Designing a nanobody against a Streptomyces STAS domain-containing protein

Target, a STAS domain-containing protein from Streptomyces: MPDSVSRPTCIVEQYTSEGSWVVVVRGDLDMDTVPALREAMERAASALPVLILDVSEVSFADSTALNLLLRIHQTTTLRIAAAPAQMLRMLEVTGTDQVLNLYPSTEQACAATTR

Starting nanobody, numbered sequentially along its chain: QVQLQESGGGLVQAGGSLRLSCAASGNTFDLLLMGWYRQAPGKERELVASILLNTLTKYADSVKGRFTISRDNAKNTVYLQMNSLKPEDTAVYYCAAGQIDLAAPSIFSRSNFAYWGQGTQVTVSS

All structures here, and all gains, losses and neutral effects, are computed estimates rather than measurements.

Step 1. Problem: In the starting binder, our initial baseline, CDR1 residue F29 rests against target R71, and CDR2 residue T55 grazes target V99. Are F29→E and T55→K predicted to impair binding? Solution: No, predicted binding improves, and both changes enter the baseline. E29 stays against R71, while K55 makes fuller contact with V99. An acid plausibly suits the positive arginine, and lysine's longer carbon chain can reach the valine, but either change could account for the gain.

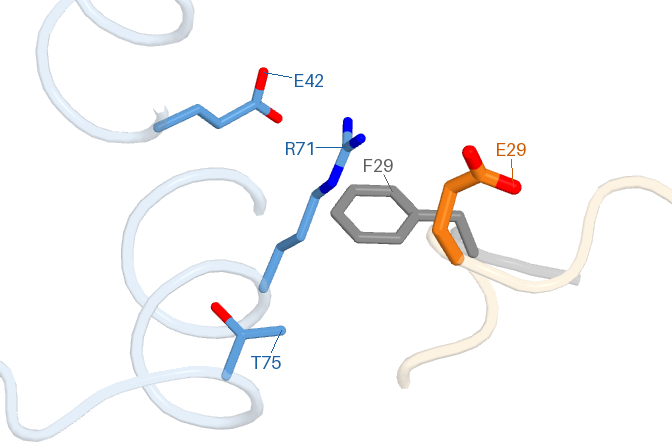
F29→E near target E42, R71 and T75, with the old side chain gray, the new one orange and target residues blue. In every panel, a dashed line is a polar contact in that particular model; the text goes by what most predictions agree on, which may be fewer bonds.

Step 2. Problem: Binder E29 lies against target R71, and L56 in CDR2 contacts target G95, Q98 and V99. Do E29→Y and L56→N confer improved recognition in the model? Solution: No, predicted recognition worsens sharply, and the baseline stands. The variant cannot be placed reliably on the target. Losing a negative charge beside arginine and making a nonpolar contact polar are both possible causes.

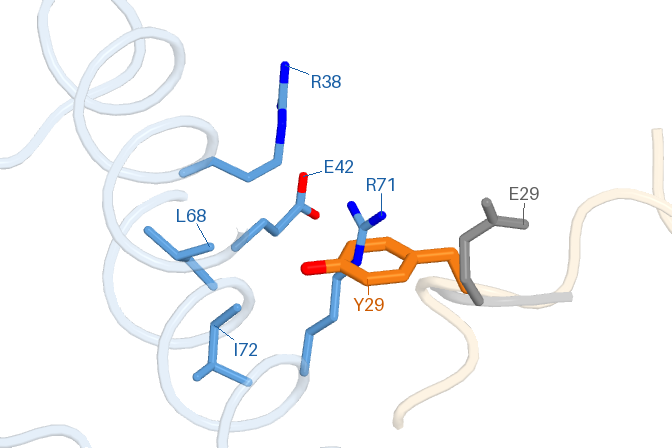
E29→Y laid onto the earlier design's pose, near target R38, E42 and R71.

Step 3. Problem: Neither binder L33 in CDR1 nor A103 in CDR3 touches the target consistently. Are L33→I and A103→S expected to compromise recognition? Solution: No, predicted recognition is essentially unaffected, and neither change is kept. I33 still has no regular partner, S103 brushes target S63, and binder L53 loses contact with target L70. These positions seem peripheral enough to accept modest substitutions.

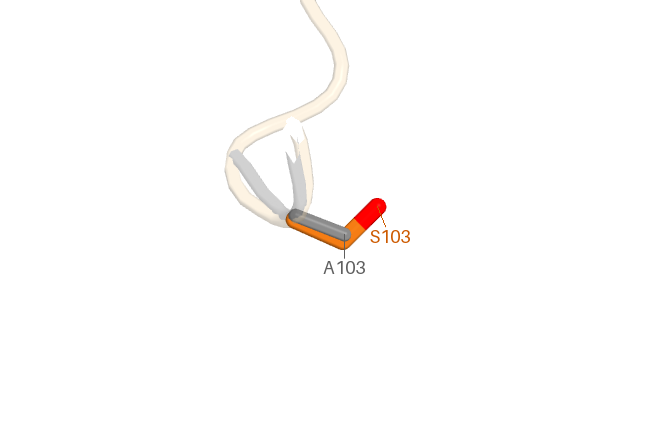
A103→S, with no target residue close enough to be drawn.

Step 4. Problem: Binder E29 meets target R71, and I107 in CDR3 leans on target T94. Does the variant with E29→Y and I107→L outperform the baseline in predicted binding? Solution: No, it underperforms by a wide margin and is dropped. Y29 keeps the R71 contact and hydrogen-bonds to target E42, but L107 only skims T94. The new bond may not repay the lost charge or the looser fit. Tyrosine at 29 also features in step 2, which casts suspicion on it without isolating it.

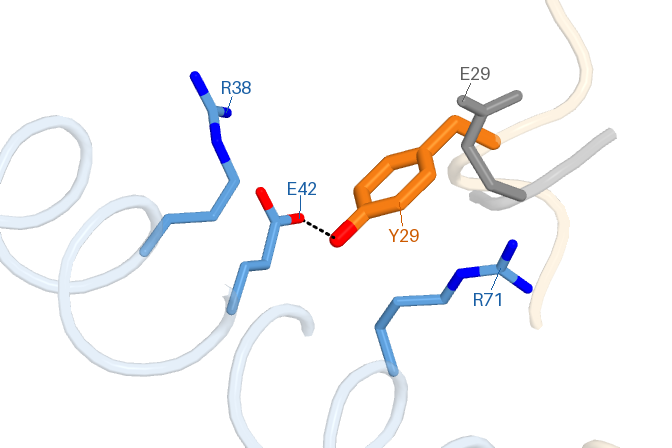
E29→Y with target R38, E42 and R71.

Step 5. Problem: Binder L32 in CDR1 nestles against target N67, L70 and R71, while L53 in CDR2 meets target L70 and Q74. Indicate whether L32→A with L53→I raises, lowers or preserves predicted binding. Solution: The pair lowers it greatly and is discarded. No dependable bound structure emerges. Alanine removes most of a nonpolar side chain and isoleucine moves a branch toward the backbone, so either could spoil the fit around the helix bearing L70.

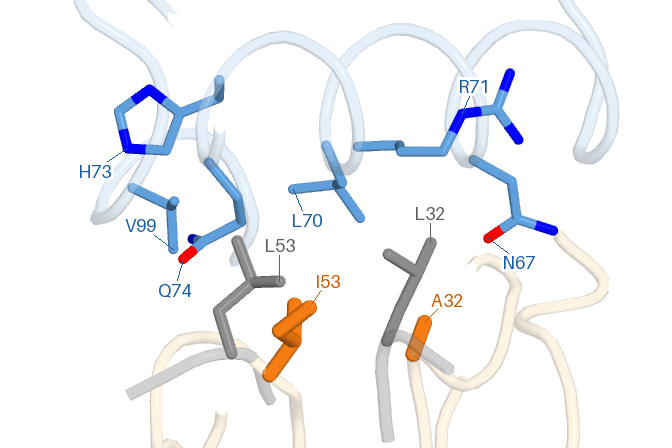
L53→I and L32→A around target N67, L70, R71 and Q74.

Step 6. Problem: Binder L52 in CDR2 touches target L70, and binder I107 touches target T94. Do L52→P and I107→V impair modelled binding? Solution: Yes, it is severely impaired, so the baseline remains. The arrangement of the complex becomes uncertain. Proline restricts the backbone and removes its amide hydrogen, which may distort CDR2, while the shorter valine may fall short of T94.

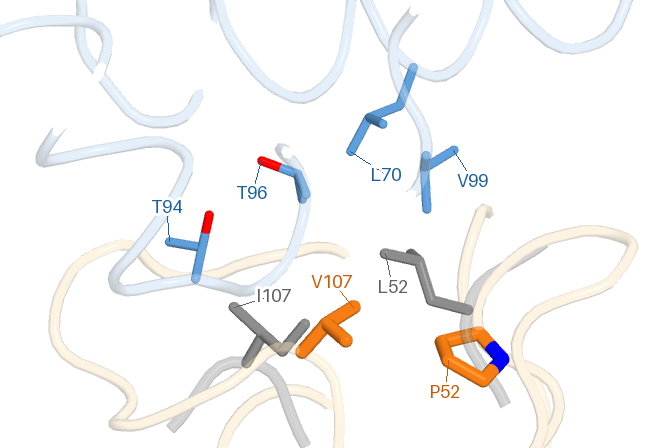
L52→P and I107→V with target L70, T94, T96 and V99.

Step 7. Problem: In the binder's CDR3, Q99 sits against target N67, and P105 has no lasting target contact. Are Q99→R and P105→G predicted to confer improved recognition? Solution: No, predicted recognition is much worse, and both are left behind. R99 still meets N67 and G105 stays clear of the target, so the contacts do not explain the drop. Replacing rigid proline with flexible glycine might loosen the loop, or arginine might fit poorly.

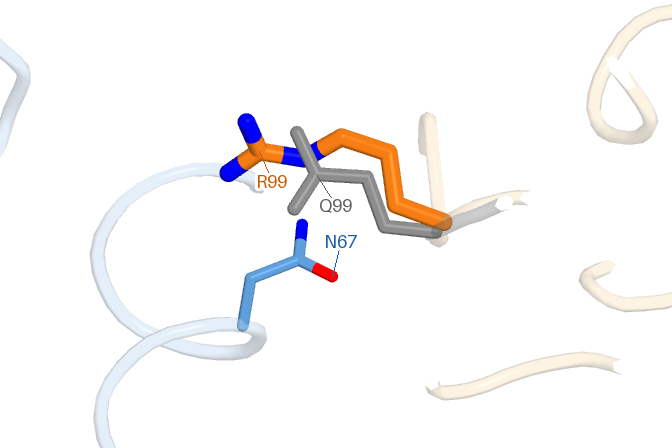
Q99→R beside target N67.

Step 8. Problem: Binder Q99 contacts target N67, and binder I107 rests on target T94. Do Q99→K and I107→T compromise recognition in the model? Solution: No, predicted recognition improves, and the baseline takes both changes. K99 retains N67, and T107 hydrogen-bonds to the backbone of T94. Binder L52 gains contact with target V99 and binder I100 with target L70, although binder D30 loses its salt bridge to target R71. Threonine keeps isoleucine's branching while adding a hydroxyl, which may suit this spot, but its effect cannot be separated from the lysine's.

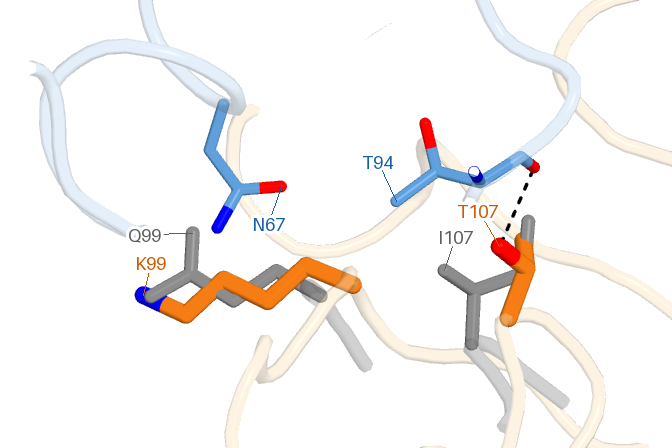
Q99→K and I107→T with target N67 and T94.

Step 9. Problem: Binder T28 in CDR1 hydrogen-bonds to target R71. I100 in CDR3 lies against target L66 and L70, with a backbone hydrogen bond to target N67. Is the variant with T28→Y and I100→W expected to bind better than the baseline? Solution: No, it is predicted to do far worse and is set aside. Its position on the target is unresolved. Tryptophan may be too bulky for the surface formed by the leucines, and tyrosine may also disturb the contact with R71.

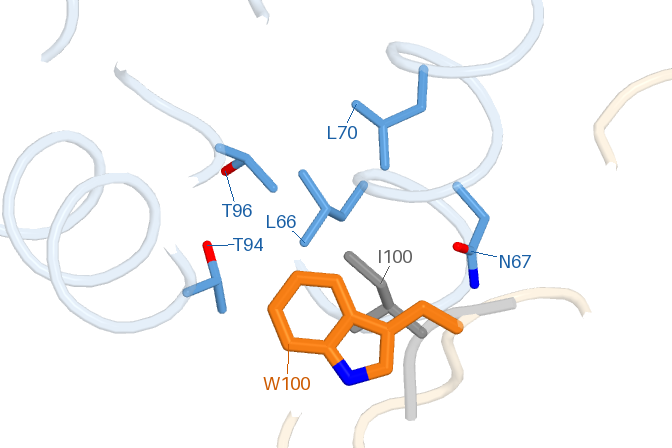
I100→W laid onto the earlier design's pose, near target L66, N67 and L70.

Step 10. Problem: Binder L53 contacts target L70 and Q74. L102 in CDR3 fits against target D62, S63 and M90, and its backbone hydrogen-bonds to S63. Indicate whether L53→M with L102→Q raises, lowers or preserves computed binding. Solution: The pair lowers it steeply, leaving the baseline as it is. The model finds no trustworthy placement. Glutamine brings a polar amide toward nonpolar M90, and flexible methionine may fill the space at 53 less snugly than leucine.

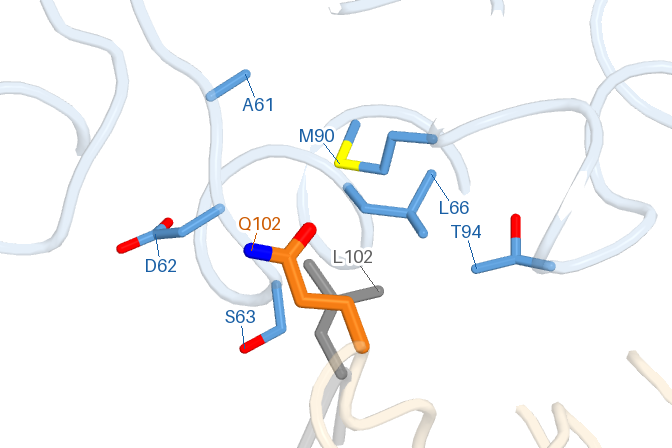
L102→Q with target D62, S63, L66 and M90.

Step 11. Problem: Binder L32 covers target N67, L70 and R71, and binder L56 now rests on target G95. Are L32→N and L56→P predicted to impair binding? Solution: Yes, predicted binding is heavily impaired, and neither is retained. The binder has no well-defined docking position. As in step 5, position 32 loses nonpolar bulk beside L70, though proline could equally be reshaping CDR2.

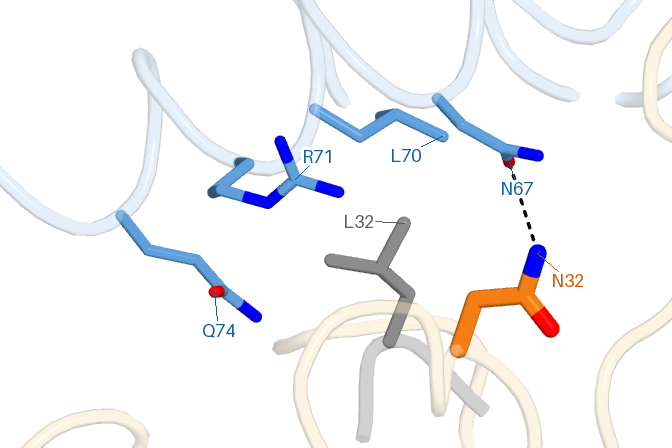
L32→N facing target N67, L70, R71 and Q74.

Step 12. Problem: Binder K99 touches target N67, while binder L102 contacts target D62, S63 and M90 and bonds to S63 through its backbone. Do K99→R and L102→Q confer improved recognition in the model? Solution: No, predicted recognition worsens greatly, and the baseline holds. R99 hardly reaches N67. Q102 stays by D62 and S63 and hydrogen-bonds to the S63 backbone, but loses M90, and binder I100 parts from target L70. Lost nonpolar contact is a plausible cause, yet each change also appears in an earlier large decline, so both remain suspect.

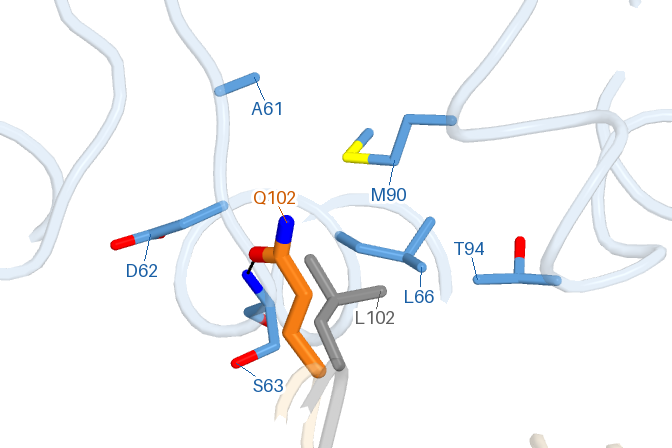
L102→Q among target A61, D62, S63 and M90.

Step 13. Problem: Binder L52 and K55 both lie against target V99. Are L52→M and K55→Y expected to compromise recognition? Solution: Yes, predicted recognition is badly compromised, and the pair is dropped. Y55 keeps V99, but M52 switches to target T96. Binder L32 also loses target R71, and binder I100 loses target L70. The reshaped CDR2 may shift the binder enough to loosen contacts in the other loops.

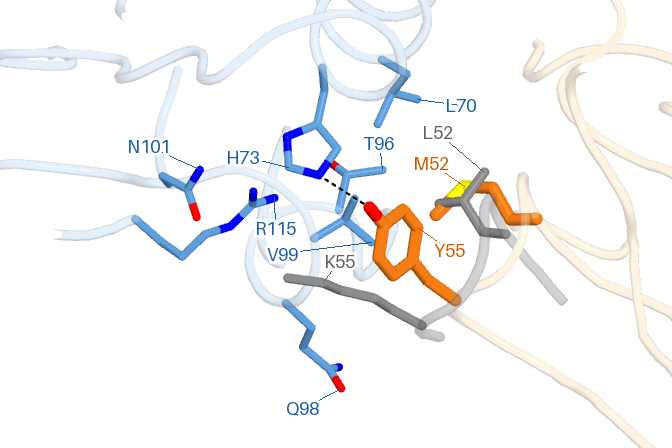
L52→M and K55→Y near target L70, T96, Q98 and V99.

Step 14. Problem: Binder E29 adjoins target R71, and binder L53 sits against target L70 and Q74. Does the variant with E29→W and L53→W outperform the baseline in modelled binding? Solution: No, it falls far behind and is not adopted. No convincing complex is obtained. The large rings may crowd the target helix, and position 29 again gives up its negative charge.

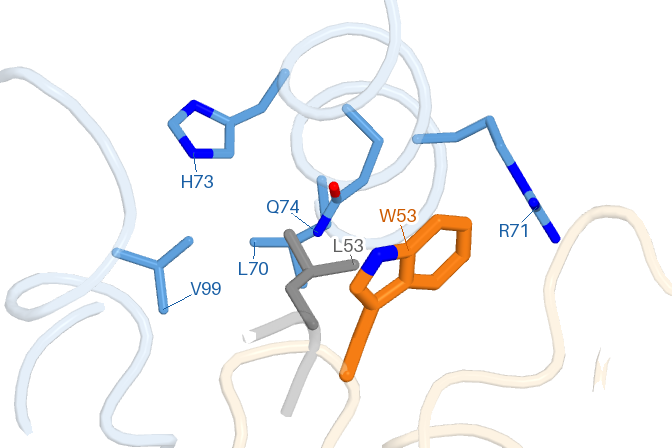
L53→W with target L70, R71, H73 and Q74.

Step 15. Problem: Binder T28 hydrogen-bonds to target R71, and binder L32 contacts target N67, L70 and R71. Indicate whether T28→E with L32→I raises, lowers or preserves predicted binding. Solution: The pair raises it and joins the baseline. I32 keeps leucine's partners, E28 only grazes R71, and binder I100 loses target L70, so the contacts offer no clear explanation. Isoleucine preserves the nonpolar bulk that alanine and asparagine lack, and extra negative charge near R71 might help.

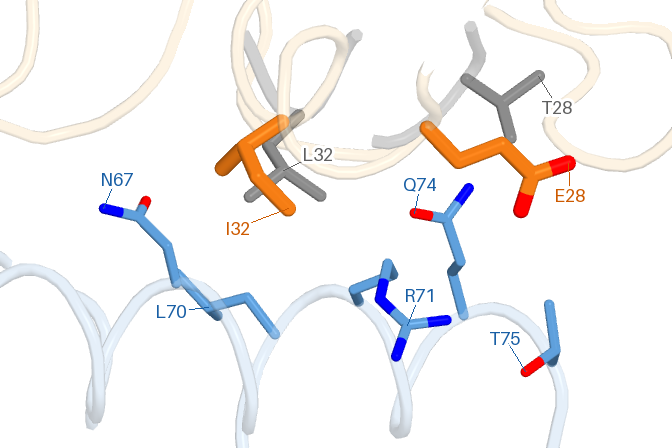
L32→I and T28→E with target N67, L70, R71 and Q74.

Step 16. Problem: Binder E29 now forms salt bridges with target R38 and R71, and binder L56 lies on target G95. Do E29→D and L56→D impair computed binding? Solution: Yes, it is strongly impaired, and the baseline is kept. The bound orientation is left in doubt. Aspartate keeps the charge at 29 but may be too short to span the arginines. At 56 it replaces a nonpolar contact, as asparagine does in step 2.

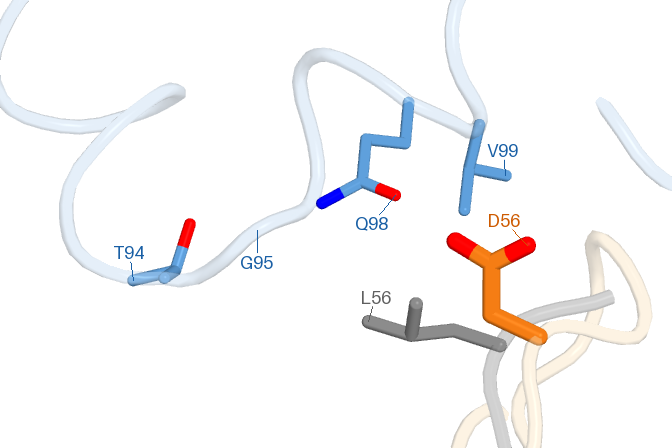
L56→D laid onto the earlier design's pose, near target G95, Q98 and V99.

The best design overall comes from step 15 and carries T28→E, F29→E, L32→I, T55→K, Q99→K and I107→T. It is predicted to bind far better than the start, with a confidently modelled interface.

Final sequence: QVQLQESGGGLVQAGGSLRLSCAASGNEEDLILMGWYRQAPGKERELVASILLNKLTKYADSVKGRFTISRDNAKNTVYLQMNSLKPEDTAVYYCAAGKIDLAAPSTFSRSNFAYWGQGTQVTVSS

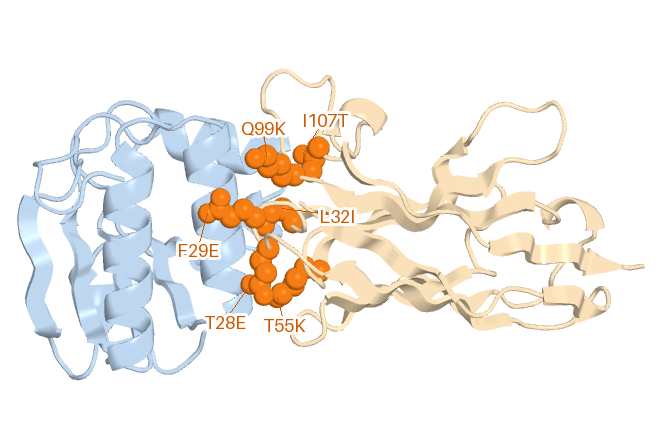
The whole final complex, with the target pale blue, the binder pale orange and side chains that differ from the start as orange spheres.

What does this target want from a binder? The predictions favor medium-sized aliphatic side chains along the helix running through target L66, N67, L70, R71 and Q74, supplied by binder I32, L52, L53 and I100. They also favor leucine at binder 102, against target M90, and at binder 56, over target G95. The backbones of binder I100 and L102 add hydrogen bonds to target N67 and S63.

Around that core, the predictions favor glutamate at binder 29 to pair with target R38 and R71, lysines at 55 and 99 to reach target V99 and N67 respectively, and threonine at 107 to bond with the target's T94 backbone. Binder E28 is retained, but its role is unclear.

They disfavor aromatics at binder 28, 29, 53, 55 and 100, small or polar replacements at 32, polar ones at 56 and 102, proline at 52 or 56, and arginine at 99. Even mild swaps at 52 and 53 accompany large predicted losses. Because the changes come in pairs, each single-position preference remains an inference.